Designing a nanobody against a winged helix-turn-helix domain

An aspartate on a helix, with an isoleucine on one side and an arginine on the other, sits amid the site this nanobody faces. The target is a winged helix-turn-helix domain-containing protein from Enterobacterales. All structures and outcomes here are model predictions, and experiments might show something different.

Target sequence: MHKHYIINNIVEFHPAASTLRDINNPDRVVVLNSPAGRCLLLLIDRAGSIVTQQEFLDIVWQSRGMLVSSNTYYQNISILRKGLKKIGFETDPIVTIPRIGLTLASDTQITVRESGNDSNLLIVFY

Starting nanobody: QVQLVESGGGLVQPGRSLRLSCAASGYTLSDYGVAWYRQAPGKQRELVASILSDGITYYADSVKGRFTISRDNGKNTVYLQMNSLKPEDTAVYYCNVGAPNYWGQGTQVTVSS

Predicted structure:
């Protein structure tokens, strides 16, 4: 299954390639580090909930046999935030919940699309 | 209208097993992140297990080795197999899809002798 996500109707996120693309200007692409892309996917999969730093370490790295420092986590979150700003998010959609973790802003709109010709569009709003 | 419906809860003795189901209508669960949360009286809701959109599973330390999350795309259902149940597993269990952040109504699990 090849999915991509439309975020706030302005950015196309492709998890497999770890890319952010401007929907209105498809030549504008930001390539994230693979771990930064996986962090965004985890935030999307847990939208509406807080993801702790330990969950990020476990799911993004340790599940793949990698032990990394907190510094690696912070660097990849920084890469992710900078990539989102560069591709067009004027307000950072990633919210820090102090001493707990990260979440997507409650007003974040996410539409899921499948890669391929006649993929069904599943539109979900809150 | 999207609905998530949990089922399979009940009252069981310690050491027994239950299987919770989360069935979706109006929404296809396949390849989406799905999680089980639980909330005991007077406590905050906590993550129990998740199966992510890329197939990665995750378990809270308190349930690791005892609980198994799985997905049956043919039935549009996610399961939580709960083995070796303990009194501290007593809670209302909720099914959640993060994007687009839907929650079920919850199913009560009570483990007591």
């Amino acid at each position: 299954m090849h999915k991509h996500y439309i975020i706030n109707n302005i950015v196309e996120f492709h998890p497999a390639a770890s890319t952010l693309r401007d929907i209105n200007n498809p030549d504008r692409v930001v390539v994230l580090n693979s771990p930064a892309g996986r962090c965004l996917l985890l935030l999307i999969d847990r939208a509406g909930s807080i993801v702790t730093q330990q969950e990020f370490l476990d799911i993004v790295w340790q599940s793949r046999g990698m032990l990394v420092s907190s510094n690696t986590y912070y660097q990849n979150i920084s890469i992710l935030r900078k990539g989102l700003k560069k591709i067009g998010f004027e307000t950072d959609p990633i919210v820090t919940i102090p001493r707990i973790g990260l979440t997507l802003a409650s007003d974040t709109q996410i539409t899921v699309r499948e890669s391929g010709n006649d993929s069904n569009l599943l539109i979900v709003f809150y | 209208q999207v609905q998530l419906v949990e089922s399979g809860g009940g009252l069981v003795q310690p050491g027994r097993s239950l299987r919770l189901s989360c069935a979706a209508s109006g929404y296809t669960l396949s390849d989406y992140g799905v999680a089980w949360y639980r909330q005991a009286p007077g406590k905050q809701r906590e993550l129990v297990a998740s199966i992510l959109s890329d197939g990665i599973t995750y378990y809270a330390d308190s349930v690791k080795g005892r609980f198994t999350i799985s997905r049956d795309n043919g039935k549009n259902t996610v399961y939580l197999q709960m083995n070796s149940l303990k009194p501290e597993d007593t809670a209302v269990y909720y099914c959640n899809v993060g994007a687009p952040n839907y929650w079920g109504q919850g199913t009560q699990v009570t483990v007591s002798s």

Numbering runs sequentially along each chain, without an antibody scheme. The aspartate is the target's D45, and the nanobody's CDR2 and CDR3 loops both hydrogen bond to it at the start. Every mutation is in the binder, and each round is compared with the parent, the best design so far.

Round 1. T28 in CDR1 has no steady contact, L52 in CDR2 rests on target L42, and G98 in CDR3 makes a backbone hydrogen bond with target D45. Is predicted binding diminished by T28V, L52H and G98K?

Result: Yes, greatly. The model cannot place the variant confidently. Histidine and lysine may crowd the helix, though neither is tested alone.

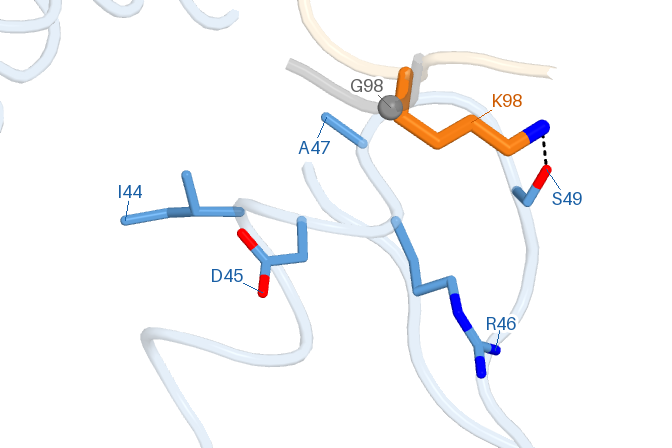
G98K near target I44, D45 and R46, with the old side chain gray, the new one orange and target residues blue. Throughout, dashed lines are the polar contacts of just the one model drawn; some don't hold up in repeat predictions, and the text doesn't count them.

Round 2. G33 in CDR1 grazes target D45, while A99 in CDR3 lies against target I44 and I110, bonding to the I44 backbone. Are G33R and A99E positive, negative or null for predicted affinity?

Result: Strongly negative, most likely, with no reliable pose. Arginine may not fit where glycine sits, and glutamate brings charge to a greasy patch.

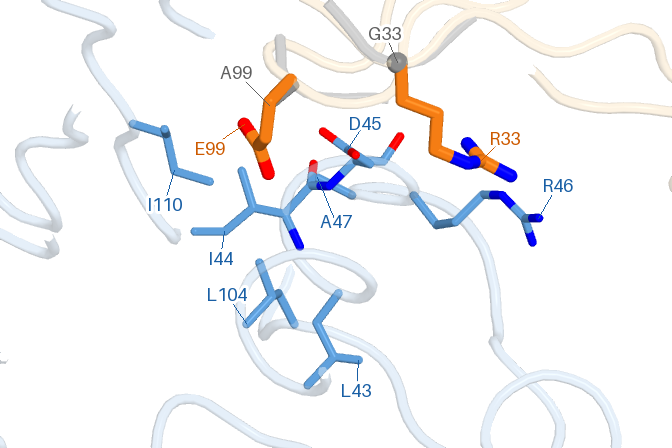
A99E and G33R laid onto the parent's pose, near target I44, D45 and I110.

Round 3. In CDR2, D54 touches target L41 and forms a salt bridge with R64. I56 brushes target I59, S63 and R64, and Y58 covers target E55, D58 and I59. What happens to predicted affinity with D54Y, I56L and Y58L?

Result: It falls steeply, and the binding mode becomes uncertain. Giving up both the salt bridge and the broad ring at 58 could explain it.

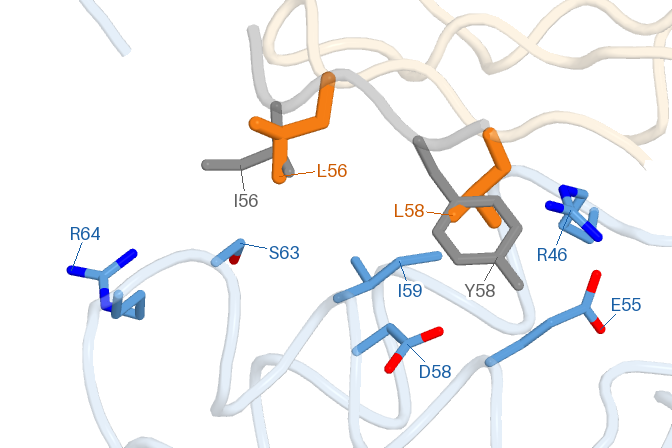
Y58L and I56L near target E55, D58, I59 and R64.

Round 4. D31 in CDR1 touches target K3 and makes a backbone hydrogen bond to it, but also lies near the like-charged E114. Y102 in CDR3 has no lasting contact. Do D31L and Y102E help or harm modelled binding?

Result: They help, and this becomes the parent. L31 packs against target K3 and E114, while E102 stays out of contact. Binder G33, Y37 and S53 gain hydrogen bonds to target D45, R46 and K3 respectively, and binder S50 loses its bond to R46. Relief of charge repulsion at 31 is a plausible reason, though the mutations are not separated.

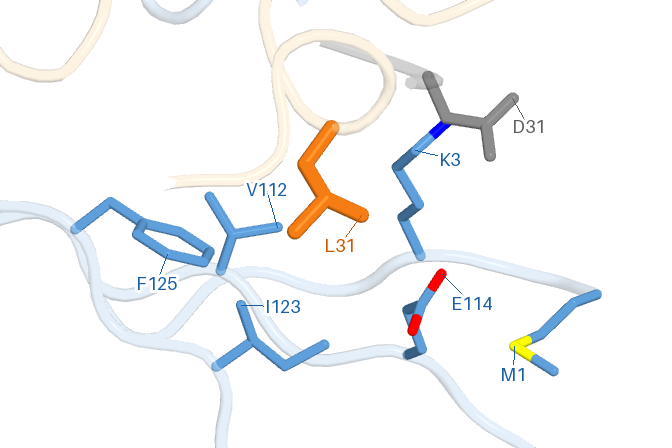
D31L near target K3, V112 and E114.

Round 5. In this parent, A99 only skims target I44, D45, A47 and I110, and N101 in CDR3 leans on target G48. Do A99W and N101Y diminish predicted binding?

Result: Yes, severely. No trustworthy complex emerges, perhaps because two large rings are too much for this tight approach.

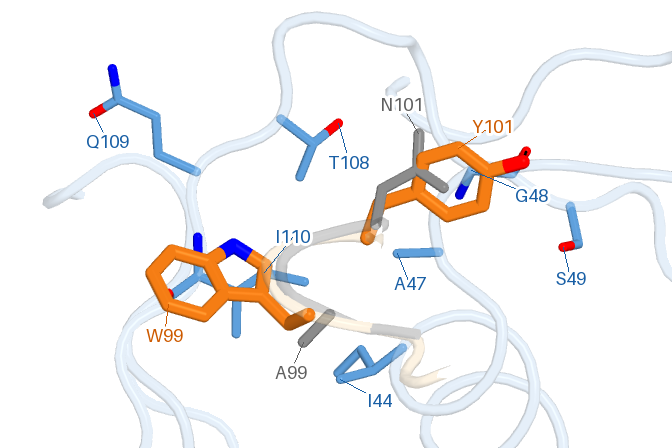
A99W and N101Y near target I44, G48 and I110.

Round 6. Y27 in CDR1 makes no steady contact, and the G33 backbone now bonds to target D45. How do Y27D and G33I rate for predicted affinity?

Result: Very negative, most likely, and the pose is unresolved. A branched side chain at 33 may push that backbone away from D45.

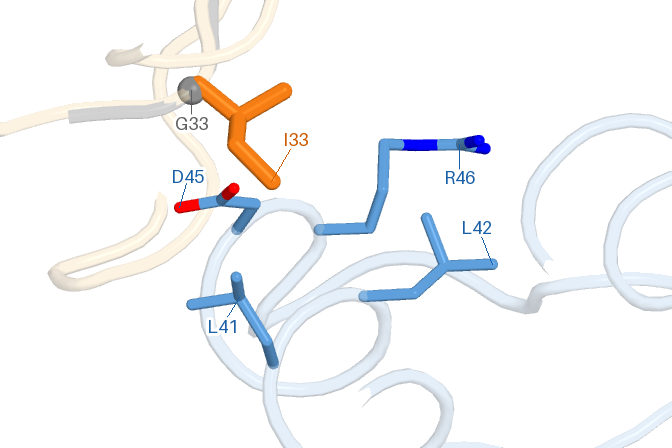
G33I laid onto the parent's pose, near target L42 and D45.

Round 7. Y27 is off the interface, and G98 lightly touches the target stretch from I44 to A47. What happens to computed affinity with Y27R and G98S?

Result: It drops sharply, with no dependable placement. Even serine may disturb a loop running this close to the target.

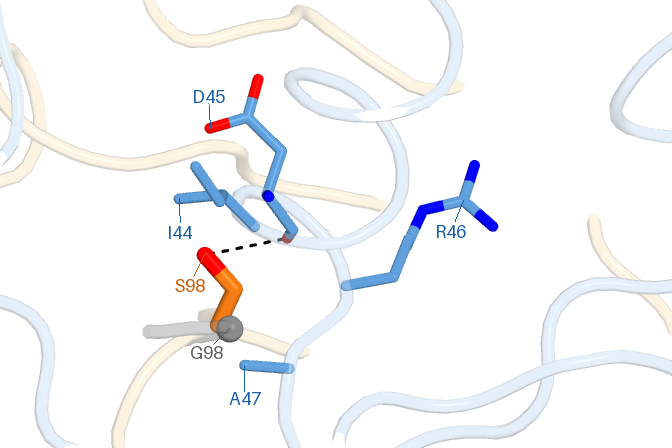
G98S near target I44, D45, R46 and A47.

Round 8. Y27R returns, now with G98A and A99I, at the two small residues skimming the target around I44 and A47. Does this set help or harm predicted binding?

Result: It harms, though a pose survives. A98 packs against target R46 and A47, and I99 against I44 and I110. Binder S50 regains its bond to R46 and D54 touches target L41, but binder Y37 and L47 lose R46, and N101 loses target G48. Added bulk seems to trade one set of contacts for another. R27 touches nothing, and evidently does not always abolish the pose.

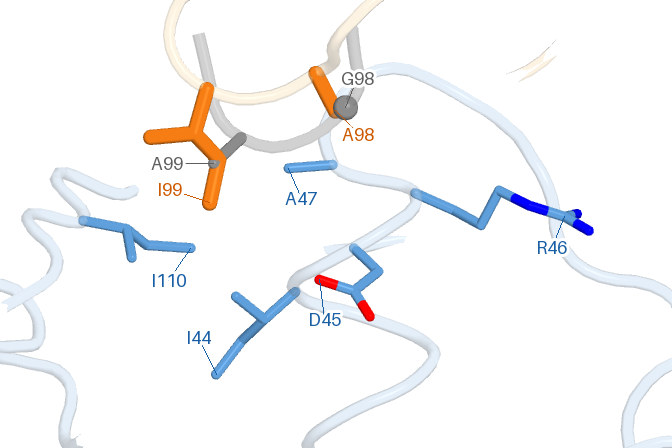
A99I and G98A near target I44, R46, A47 and I110.

Round 9. Y27 has no target partner, Y58 covers target E55, D58 and I59, and A99 sits near target I110. Is modelled binding diminished by Y27F, Y58K and A99R?

Result: Yes, drastically, and the model settles on no pose. Lysine might seem suited to the nearby acids, but it probably cannot replace a ring's flat packing surface. Arginine may also suit the nonpolar spot at 99 poorly.

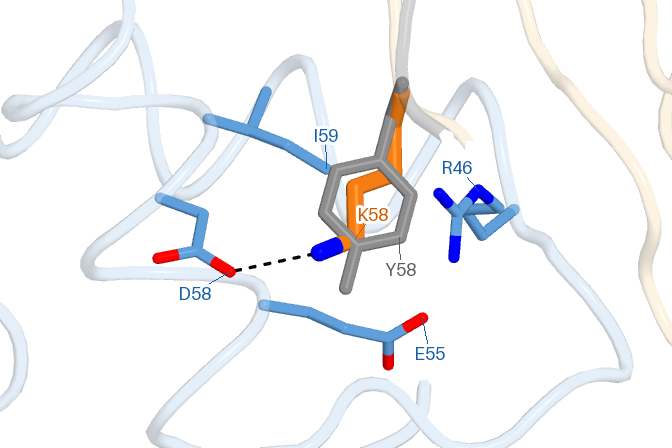
Y58K near target E55, D58 and I59.

Round 10. In CDR1, S30 grazes target K3 and Y32 rests on target V112. I56 remains at the edge of target I59, S63 and R64. Are S30L, Y32F and I56R positive, negative or null in the prediction?

Result: Heavily negative, most likely, with no credible docking. Arginine at 56 could repel target R64, but the other mutations may contribute too.

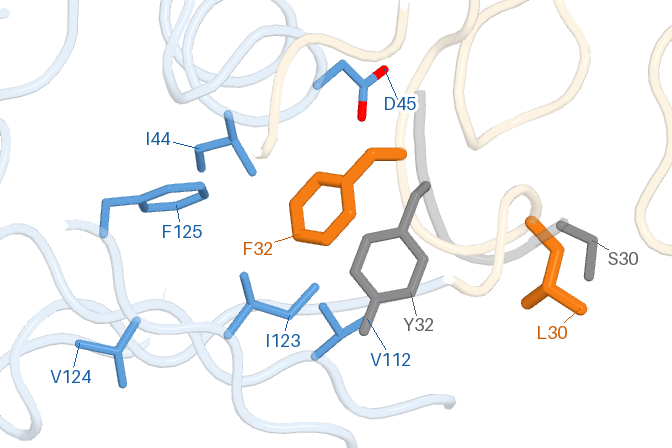
Y32F and S30L near target V112, I123 and F125.

Round 11. G26 in CDR1 is clear of the target, Y58 lies across target E55, D58 and I59, and P100 in CDR3 brushes target F125. What do G26S, Y58F and P100L do to expected affinity?

Result: It falls. F58 keeps the same partners, S26 and L100 make no steady contact, and N101 leaves target G48. Losing proline's rigidity may loosen CDR3.

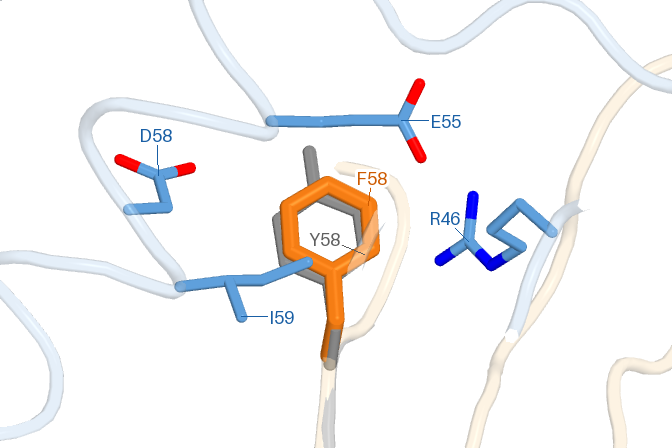
Y58F near target E55, D58 and I59.

Round 12. L52 sits against target L42 and D45. Beside it, S53 hydrogen bonds to D45 through its side chain, and to D45 and target K3 through its backbone. Do L52F and S53A help or harm computed binding?

Result: They harm it badly, leaving the pose in doubt. Alanine removes the hydroxyl that meets D45, and phenylalanine may crowd the helix.

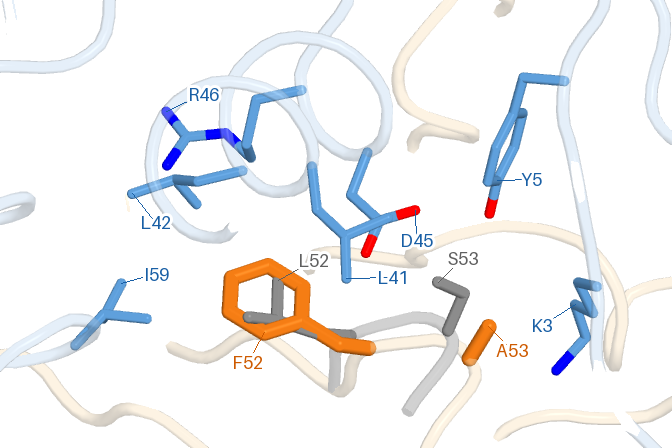
L52F and S53A laid onto the parent's pose, near target K3, L42 and D45.

Round 13. S30 is just within reach of target K3, Y32 lies on target V112, and L52 meets target L42 and D45. Is predicted binding diminished by S30D, Y32L and L52I?

Result: Yes, by a wide margin, with no convincing complex. The lost ring at 32 or the shifted branch at 52 could be responsible.

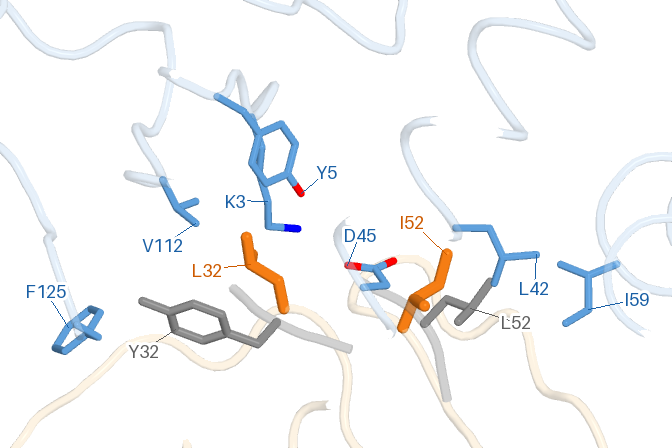
Y32L and L52I laid onto the parent's pose, near target L42, D45 and V112.

Round 14. S30 and P100 have only glancing contacts, with target K3 and F125 respectively. How do S30D and P100V rate for modelled affinity?

Result: Negative, most likely. D30 gains a backbone hydrogen bond to K3, but V100 has no steady partner and N101 again loses target G48. That echo of round 11 suggests proline helps position its neighbor.

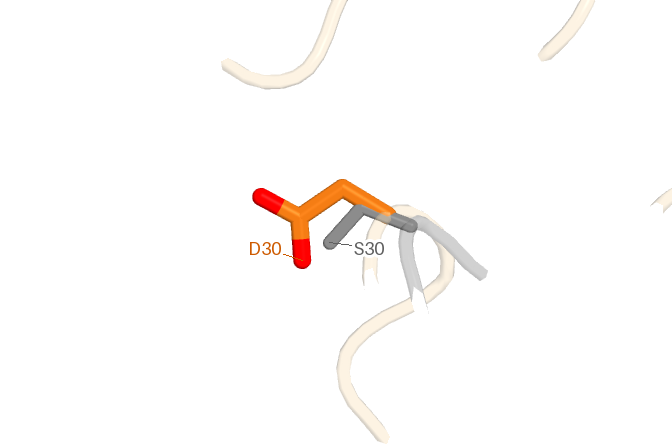
S30D, with no target residue close enough to be drawn.

Round 15. G26 and Y27 stand apart from the target, and N96 in CDR3 just reaches target S49. What happens to predicted affinity with G26F, Y27V and N96Y?

Result: It plunges, and no pose is reliable. The parent's sparse contacts here do not explain why.

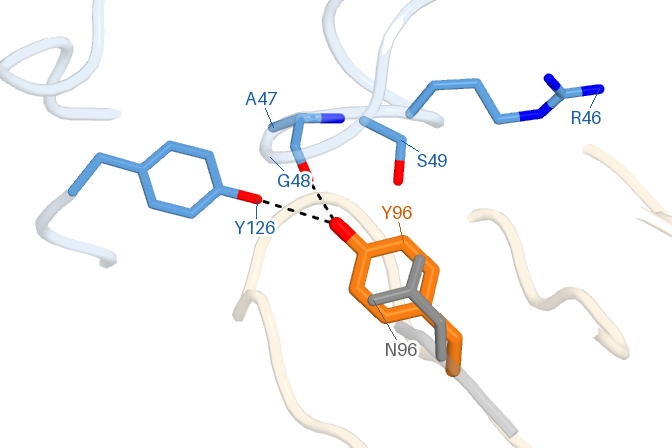
N96Y near target R46, G48 and S49.

Round 16. T28 is out of contact, L52 presses on target L42 and D45, and N101 touches target G48. Do T28S, L52G and N101K help or harm predicted binding?

Result: They help greatly, giving a new parent. K101 packs along target A47 and G48 and hydrogen bonds to the backbone of S106 and T108. G52 only grazes target D45, and S28 stays clear. Binder D54 and I56 now pack against target L41 and I59 respectively, although D54 also nears the like-charged D45. Lysine's reach and a closer fit of CDR2 without the leucine may both matter.

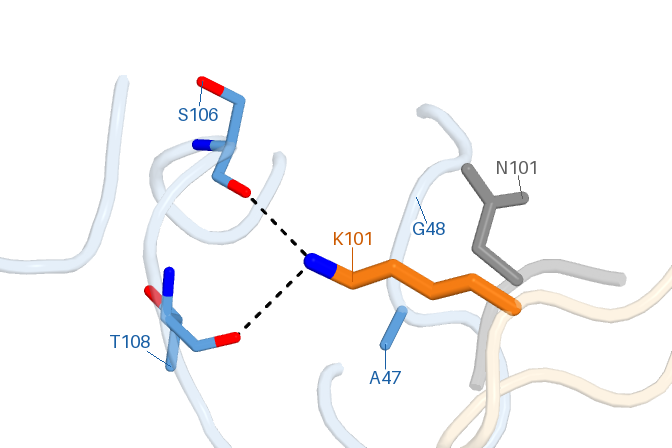
N101K near target A47, G48, S106 and T108.

Round 17. The G33 backbone still bonds to target D45, and A99 now packs against target I110. Do G33H and A99V diminish predicted binding?

Result: Yes, greatly, and confidence in the pose is lost. As in rounds 2 and 6, a side chain at 33 may obstruct the approach to D45, though valine could share the blame.

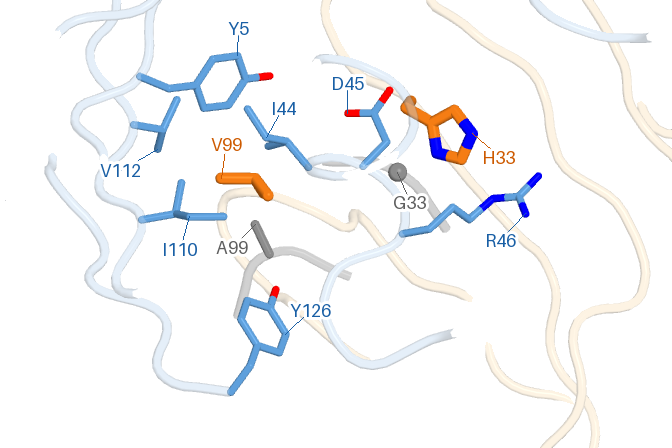
A99V and G33H near target I44, D45 and I110.

The best design is the round 16 variant, which carries D31L and Y102E along with T28S, L52G and N101K. Its predicted binding is far better than the start's, and its modelled interface is confident.

Final nanobody: QVQLVESGGGLVQPGRSLRLSCAASGYSLSLYGVAWYRQAPGKQRELVASIGSDGITYYADSVKGRFTISRDNGKNTVYLQMNSLKPEDTAVYYCNVGAPKEWGQGTQVTVSS

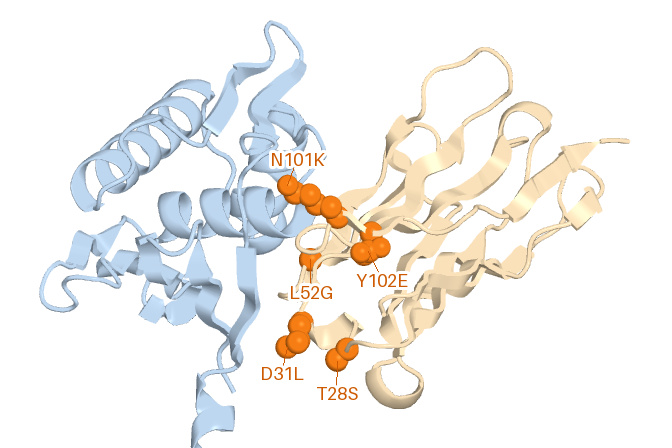
The final complex, with the target pale blue, the binder pale orange and side chains that differ from the start as orange spheres.

So what does this target want? The predictions favor meeting its D45 with small residues: the backbone of binder G33, the hydroxyl and backbone of S53, and room left by glycine at 52. They also favor keeping the binder's G98, A99 and P100 compact, with A99 against target I110. A long, positive side chain at 101 suits the backbone of the target loop at S106 and T108.

Around that center, the favored binder has a nonpolar residue at 31 against target K3, V112 and E114, and tyrosines at 32 and 58 over target V112 and the E55, D58 and I59 patch. D54 and I56 add packing. The framework contributes too, with Y37 bonding to target R46 and S49, and L47 resting on target R46 and E55.

The predictions argue against an acid at 31, added bulk at 33, 98 or 99, and giving up the serine at 53, the proline at 100 or the rings at 32 and 58. Since mutations always come in groups here, each of these preferences remains an inference.